# Side-chain changes in a nanobody against a SnoaL-like polyketide cyclase

The target is a SnoaL-like polyketide cyclase from the Terrabacteria group.

Target sequence, possibly one domain of the protein: MKQRVTQMRPLMSDLNFSIEVGPIVDGDLVVVRWAATGHYGGGVPGAAAPGGTAVLFHGTDLLRVADHLIVEYWLNADSLSLMTQLQVGAG

Starting nanobody, numbered sequentially along the chain: QLQLVESGGGLVQAGGSMRLSCAASGSISNKYMGWHRQAPGKQRELVAAILGDIPLYDDSVKGRFTISRDNTKNTVYLQMNSLKVEDTAVYYCARLVPIGNGNPDYWGQGTQVTVSS

Modelled complex:
Amino acid sequence: MKQRVTQMRPLMSDLNFSIEVGPIVDGDLVVVRWAATGHYGGGVPGAAAPGGTAVLFHGTDLLRVADHLIVEYWLNADSLSLMTQLQVGAG
Amino acid sequence: QLQLVESGGGLVQAGGSMRLSCAASGSISNKYMGWHRQAPGKQRELVAAILGDIPLYDDSVKGRFTISRDNTKNTVYLQMNSLKVEDTAVYYCARLVPIGNGNPDYWGQGTQVTVSS
Repeated sequence: MKQRVTQMRPLMSDLNFSIEVGPIVDGDLVVVRWAATGHYGGGVPGAAAPGGTAVLFHGTDLLRVADHLIVEYWLNADSLSLMTQLQVGAG
Repeated sequence: QLQLVESGGGLVQAGGSMRLSCAASGSISNKYMGWHRQAPGKQRELVAAILGDIPLYDDSVKGRFTISRDNTKNTVYLQMNSLKVEDTAVYYCARLVPIGNGNPDYWGQGTQVTVSS
């Protein structure tokens, strides 16, 4: 099954992801904690941070893998941290 | 700025083997890397990914293709065995983004693989 894109790409064209922890494997589950860096490009409603603001935020991929195929995928990203850095609702 | 350069493509007879290489201009340790392919008239599709040291494959190539990496050489490999005519495509090395379900954020110019019957 082809996975869908929903994201921050239009807002931060230079996003760079790195594995911080893992992969951790237990049975058919794989977990990766990652860090993402980039520069805010503007356009988030309610954000007071200027374009060019550097950001660093984290997330976790949890995958269920059967026979080297991804059969389930969960993404948790620290969106609150990102929104705080962009000064959303700061005002 | 990351540059990815694929090599190793060409013409191969069905049932044959071929190894593709992807040289990266910077470190790929701790990155998600993968190979996509695009057959004529089709969308580019993910063929194989390597998440750290965990290889993952599309069902159409599982058991025939092997993705690997050498972090000291900043190189990703795709070993393709038991090739079929339907494997004919341009193959692209890519760096993958976890957010966005593995969409590439960098990829190279591609290398043509043509499998003849």

All structures and outcomes here come from computational prediction, and none has been measured in an experiment.

## D53G

The first variant removes the side chain of D53, an aspartate in the binder's CDR2 that only grazes target P23. The change is predicted to destabilize the complex, so the starting sequence remains the working design.

The variant cannot be placed on the target with confidence, which leaves no new contacts to examine. Glycine allows many more backbone conformations than aspartate, and one possibility is that it loosens the shape of CDR2.

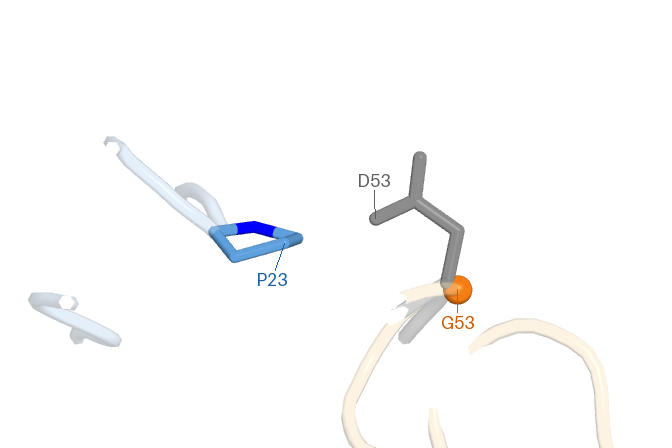
D53G is shown beside target P23, with the old side chain in gray, the new residue in orange and the target residue in blue. Throughout, dashed lines are the polar contacts of just the one model drawn; the description keeps to bonds found in a majority of the models.

## N103F

Binder N103, in CDR3, has no consistent contact with the target. Replacing its small amide with a phenyl ring gives a poorer predicted binder, and the asparagine stays.

Again the modelled binding arrangement is uncertain, so contacts cannot explain the result. A hydrophobic ring generally pays off only where it can be buried, and this position may offer no suitable place.

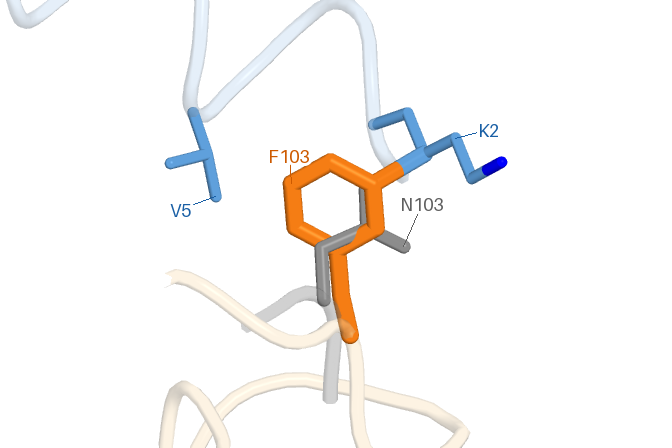
N103F is shown with target K2 and V5.

## G102F

The neighboring CDR3 residue, G102, also lacks a steady partner on the target. This variant puts phenylalanine there. It is predicted to boost binding, and G102F enters the working design.

The new ring rests against target L63 and I70, two aliphatic residues on strands. Covering their nonpolar surface, which glycine has no side chain to reach, is the likely source of the gain. The same ring thus has opposite effects at adjacent positions, plausibly because they point it in different directions.

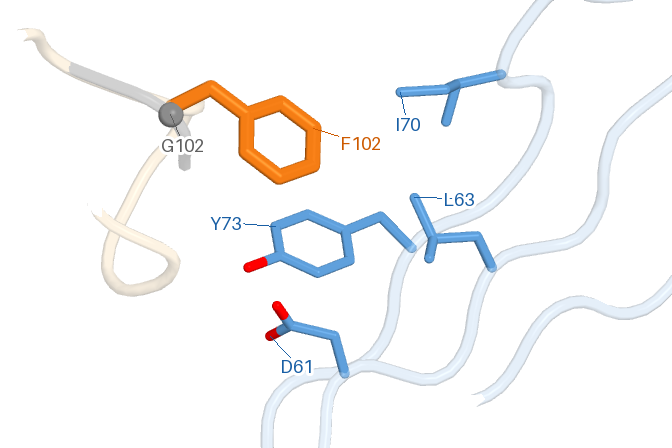
G102F is shown among target D61, L63, I70 and Y73.

## K31Y

In CDR1, binder K31 forms hydrogen bonds with target N16 and S18 and with the backbone of F17. Exchanging it for tyrosine is predicted to destabilize the complex severely, and the change is dropped.

The tyrosine lies against target F17 and S18 but makes none of those hydrogen bonds. Elsewhere, binder I99 gains target V5, binder L51 and F102 leave target L63, and binder P98 loses its backbone hydrogen bond to target Y73. Lysine's flexible chain ends in a group that can donate several hydrogen bonds at once, which probably suits this strand better than a rigid ring does.

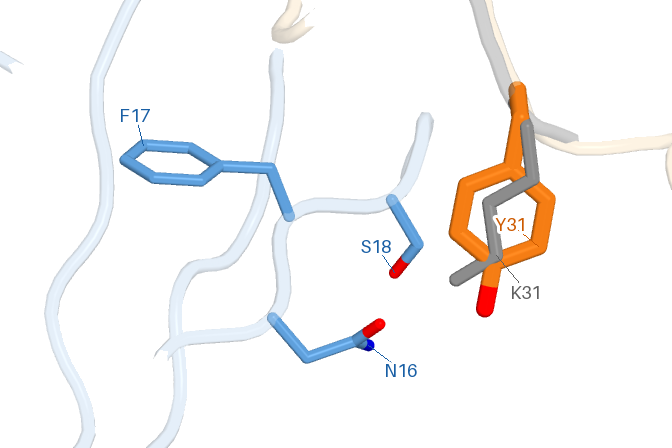
K31Y is shown next to target N16, F17 and S18.

## F102M

Here methionine replaces binder F102, whose ring contacts target L63 and I70. Binding is predicted to diminish, so the working design keeps phenylalanine.

Methionine touches target Y73 instead of the aliphatic pair. Hydrophobic character alone seems insufficient: a broad, rigid ring may cover this patch better than a narrow, flexible chain.

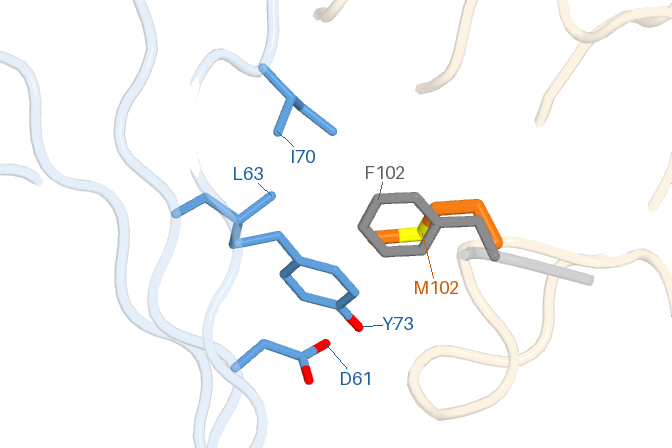
F102M is shown with target D61, L63, I70 and Y73.

## I99W

Binder I99, in CDR3, sits against a hydrophobic group of target residues, F17, W34 and L75. Enlarging it to tryptophan is predicted to be harmless but brings no clear benefit, and isoleucine is retained.

The indole keeps contact with target W34 and reaches L15, while giving up F17 and L75. It appears to trade one set of nonpolar contacts for another of similar worth.

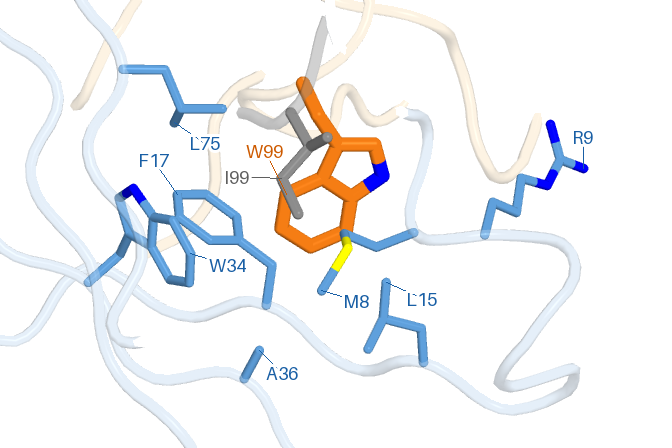
I99W is shown amid target residues including L15, F17, W34 and L75.

## P55A

This variant substitutes alanine for P55, a CDR2 residue whose backbone hydrogen-bonds to target H68. Predicted binding is essentially unchanged, and the working design keeps its proline.

Alanine makes the same backbone bond, suggesting that the proline ring is not needed to position it. Binder L51 loses contact with target L63 at no evident cost, a reason for caution in blaming that loss for any other outcome.

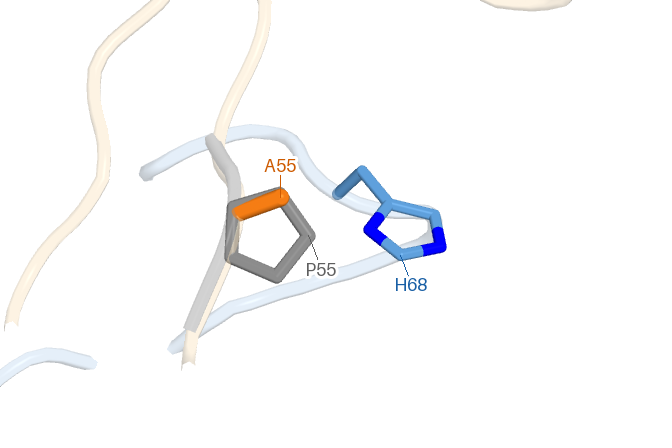
P55A is shown beside target H68.

## Y32N

Binder Y32, in CDR1, leans on target I19 and V32 and forms a hydrogen bond with target D61. With asparagine in its place, the nanobody is a much poorer predicted binder. Tyrosine stays.

No reliable placement emerges for this variant. Asparagine can form hydrogen bonds, but it is short and polar, so it probably cannot replace the ring's cover over the hydrophobic target residues.

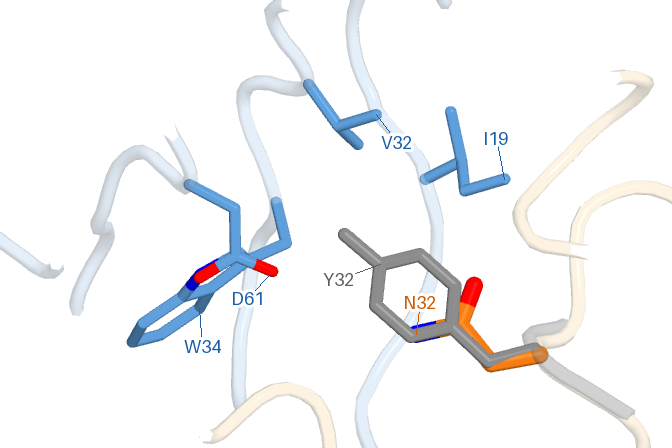
Y32N is overlaid on the earlier design's pose, with target I19, V32, W34 and D61.

## G52S

G52 in the binder's CDR2 lies just within reach of target I19 and P23. Changing it to serine adds a small polar side chain. The change is predicted to be very harmful and is not carried forward.

Serine presses against target P23, while binder I54 loses target V25 and binder L51 loses target L63. There may be too little room for a side chain, or the loop may need a backbone conformation that favors glycine. An added contact can evidently accompany a worse overall fit.

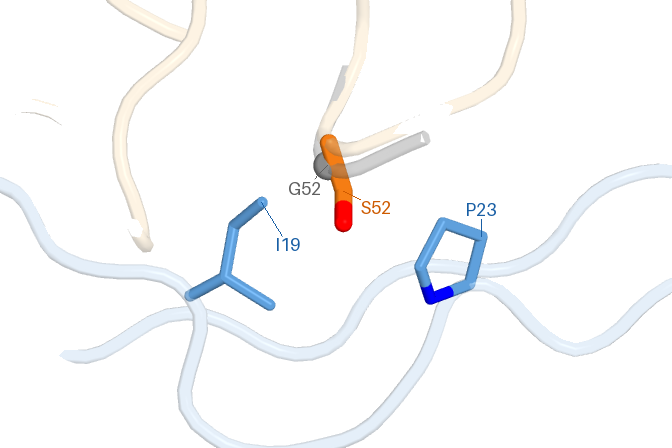
G52S is shown with target I19 and P23.

## I99L

Leucine now replaces binder I99 at its site against target F17, W34 and L75. The predicted stability of the complex stays about the same, and I99 remains in the working design.

Leucine touches the same residues. Together with the tryptophan variant, this suggests that the position accepts hydrophobic side chains of quite different shapes.

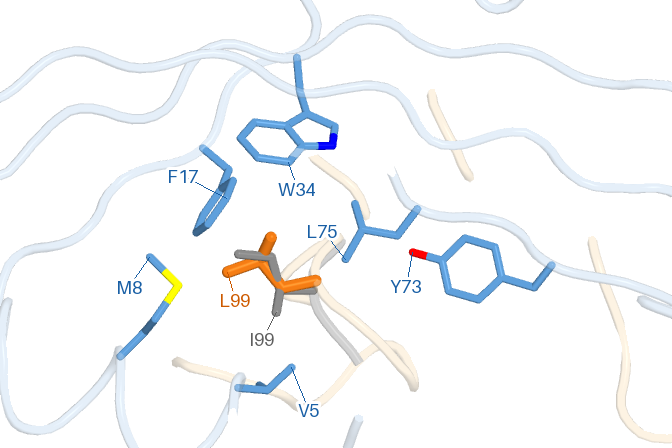
I99L is shown among target residues including F17, W34 and L75.

## Y32L

This variant puts leucine at binder position 32, removing the ring that meets target I19 and V32 and the hydroxyl available to target D61. It is an equally good predicted binder, or nearly so, and the working design is left as it is.

Leucine only brushes target I19, but binder L51 shifts from target L63 onto I19 and V32. Binder P55 also settles against target H68, while binder D59 loses target L69 and binder P98 loses its bond to target Y73. The two leucines may jointly cover the hydrophobic surface in a way that polar asparagine does not support. The hydrogen bond to D61 appears dispensable in this setting.

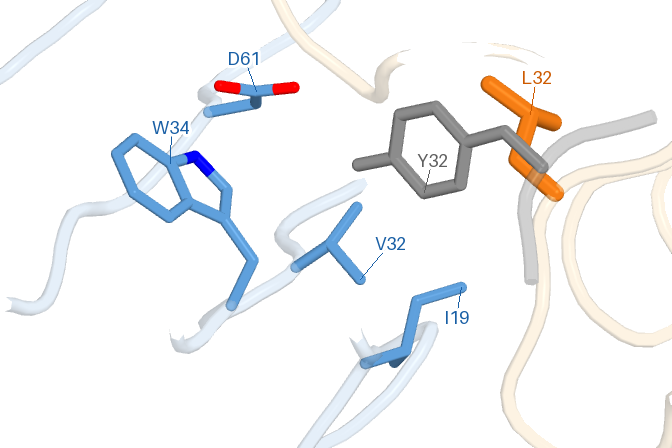
Y32L is shown with target I19, V32, W34 and D61.

## P55K

Binder P55, with its backbone bond to target H68, is changed to lysine. This is predicted to diminish binding sharply, so proline is kept.

The backbone bond survives. Binder L51 and D59 lose target L63 and L69, respectively, but both losses also occur in the harmless Y32L variant, so the contacts do not explain the penalty. Since alanine is tolerated here, lysine's length or charge may be responsible.

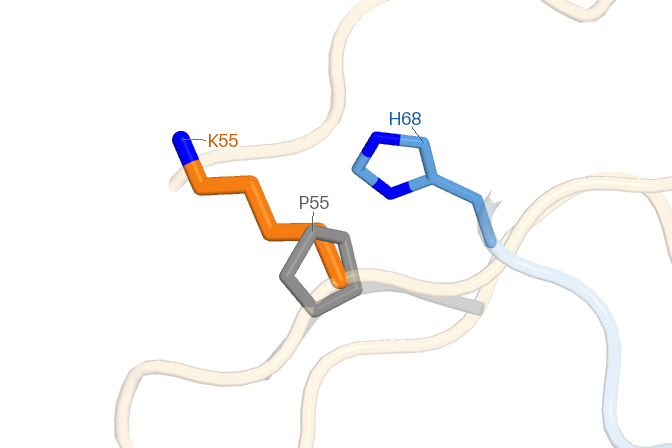
P55K is shown next to target H68.

## K31L

Leucine takes the place of binder K31, the hydrogen-bonding partner of target N16, F17 and S18. The result is a far poorer predicted binder, and lysine remains.

Leucine makes only glancing contact with target F17. Binder I99 picks up target F57, and binder L51 leaves target L63. Both an aromatic and an aliphatic replacement forfeit the hydrogen bonds and fare badly, which strengthens the inference that lysine's polar tip matters.

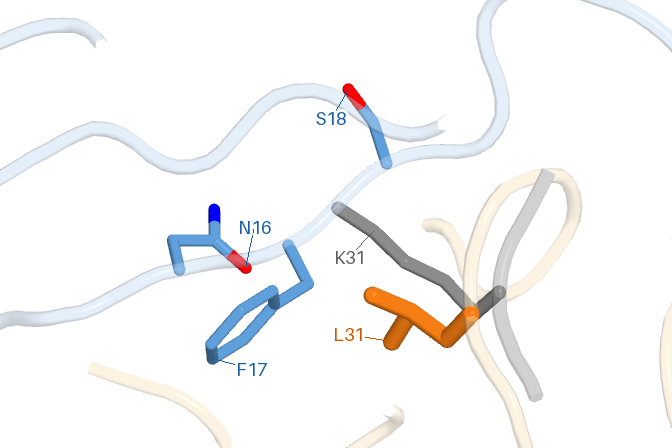
K31L is shown alongside target N16, F17 and S18.

## P98M

In CDR3, binder P98 nestles against target F17 and W34, and its backbone hydrogen-bonds to target Y73. Methionine at this position is predicted to destabilize the complex greatly. The working design keeps P98.

Methionine preserves the backbone bond but leaves the aromatic pair for target D61, L63 and Y73. Other contacts shift too: binder N101 and N103 reach target K2 and V5, binder L51 and F102 lose target L63, and binder D59 loses target L69. Proline probably both shapes CDR3 and fits against the aromatic rings, and a flexible chain may do neither well.

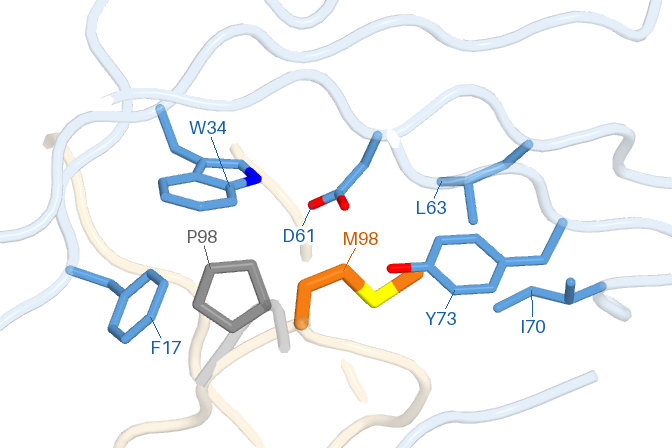
P98M is shown with target F17, W34, D61, L63, I70 and Y73.

## N30L

Binder N30, in CDR1, touches target I19 and shares a backbone-to-backbone hydrogen bond with it. Leucine is similar in size but nonpolar. The swap is predicted to be highly harmful and is set aside.

The variant's position on the target is too uncertain to interpret. Although leucine has the same backbone groups, asparagine may favor the local conformation that presents them to the target strand.

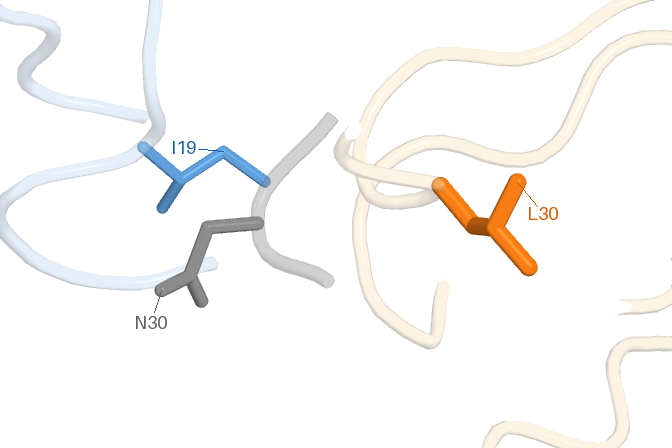
N30L is laid onto the earlier design's pose beside target I19.

## N30W

Tryptophan is next to replace binder N30, bringing a large ring system to the residue that pairs with target I19. Predicted binding diminishes steeply, and asparagine stays.

This complex cannot be modelled with confidence either. Hydrophobic replacements of very different sizes both do badly, so the loss of asparagine's polarity or backbone preferences is a likelier cause than bulk alone.

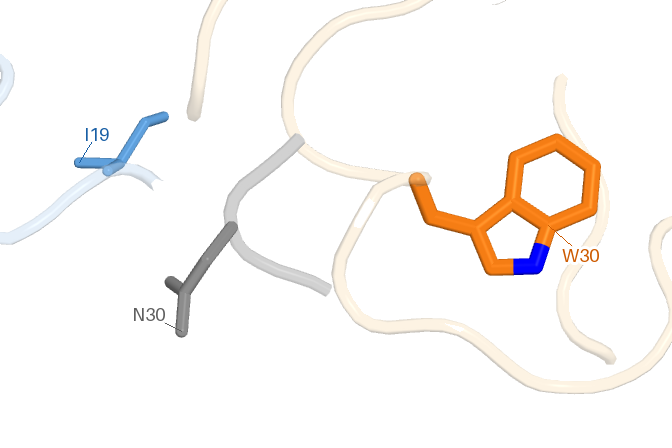
N30W is superimposed on the earlier design's pose with target I19.

## Y57R

Binder Y57, in CDR2, lies against target H68, and their backbones share a hydrogen bond. Changing it to arginine is predicted to stabilize the complex. Y57R joins G102F in the working design.

Arginine keeps both interactions and adds hydrogen bonds to target H68 and the backbone of target D67. Meanwhile, binder P55 loses its backbone bond to H68, and binder K62 no longer rests against D67. A long, positively charged hydrogen-bond donor plausibly suits this polar target loop, with its acidic residue, better than tyrosine does.

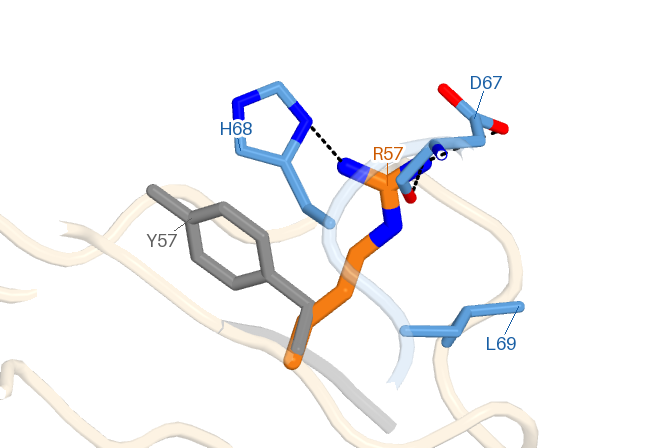
Y57R is shown with target D67, H68 and L69.

## V97G

Binder V97 precedes the CDR3 proline and contacts target F17. This variant removes its side chain. The change is predicted to be helpful, and the working design now carries V97G as well.

Glycine has little contact with F17, but its neighbors rearrange. Binder P98 gains target L75 and gives up its bond to target Y73. Binder I99 leaves target F17 and W34 to lie against target D61, forming a hydrogen bond to it through its own backbone. Glycine's small size or backbone freedom probably lets CDR3 settle into a better fit.

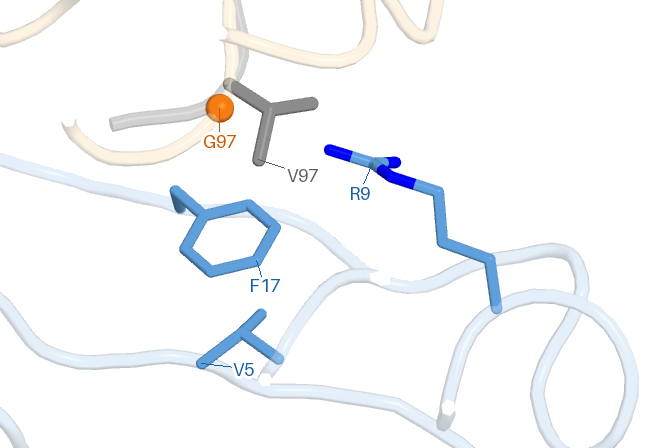
V97G is shown with target V5, R9 and F17.

## N30L with Y57R and V97G present

Leucine replaces binder N30 once more, now in the updated working design, where the asparagine still pairs with the backbone of target I19. The variant is a much poorer predicted binder and is not adopted.

This time contacts can be read, and the backbone bond persists. Farther away, binder L56 loses target H68 and binder P98 loses target L75. The local contacts do not explain the penalty, though the distant losses would fit a role for asparagine in shaping CDR1 and thereby seating the whole nanobody.

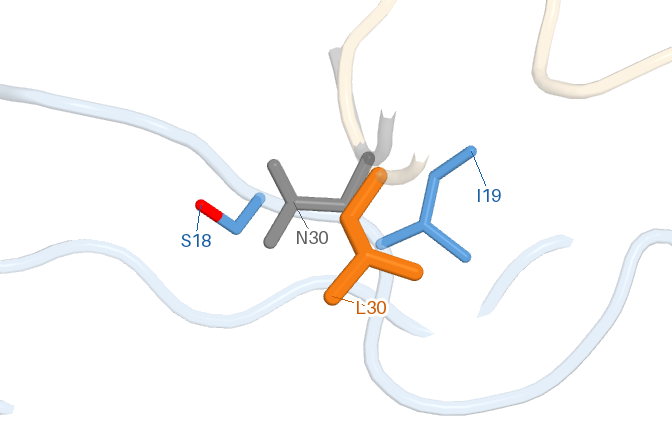
N30L is shown beside target S18 and I19.

## The design with Y57R, V97G and G102F

The best design of the series combines Y57R, V97G and G102F. It is a far better predicted binder than the starting nanobody, and its interface is modelled with confidence.

Final sequence: QLQLVESGGGLVQAGGSMRLSCAASGSISNKYMGWHRQAPGKQRELVAAILGDIPLRDDSVKGRFTISRDNTKNTVYLQMNSLKVEDTAVYYCARLGPIGNFNPDYWGQGTQVTVSS

In this complex, binder I99 contacts target D61, L63, I70 and Y73, while binder F102 retains I70 and binder N103 reaches the helical target residue R9. Binder R57 keeps its backbone pairing and contact with target H68, but its additional hydrogen bonds are no longer seen, so their importance is uncertain.

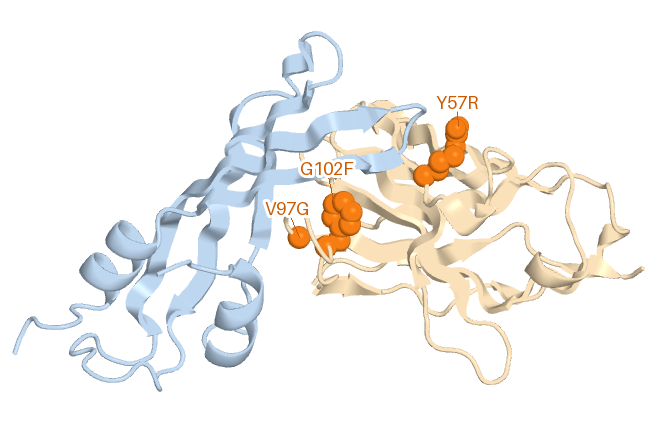
The whole final complex is shown with the target in pale blue, the binder in pale orange and the side chains that differ from the start as orange spheres.

## What this target wants from a binder

Along the target strand from N16 to I19, the predictions favor polar partners: asparagine at binder position 30 and lysine at 31, with binder R95 also bonding to target N16. The aliphatic and aromatic replacements tried at 30 and 31 are all strongly disfavored. Binder position 32 appears to need hydrophobic bulk near target I19 and V32, accepting tyrosine or leucine but not asparagine.

In CDR2, the predictions favor glycine at 52, aspartate over glycine at 53, a compact residue such as proline or alanine over lysine at 55, and arginine at 57 beside target D67 and H68. Binder I54 and L56 cover nonpolar target surface, including V25, V30, V65 and I70, although no variant tests them.

In CDR3, the favored arrangement is glycine at 97, proline at 98 against target F17 and W34, and phenylalanine at 102 against target I70. Position 99 accepts isoleucine, leucine or tryptophan, at least while 97 is valine. The predictions argue against methionine at 98 or 102 and phenylalanine at 103, suggesting that added hydrophobic surface helps only where its shape and direction match the target.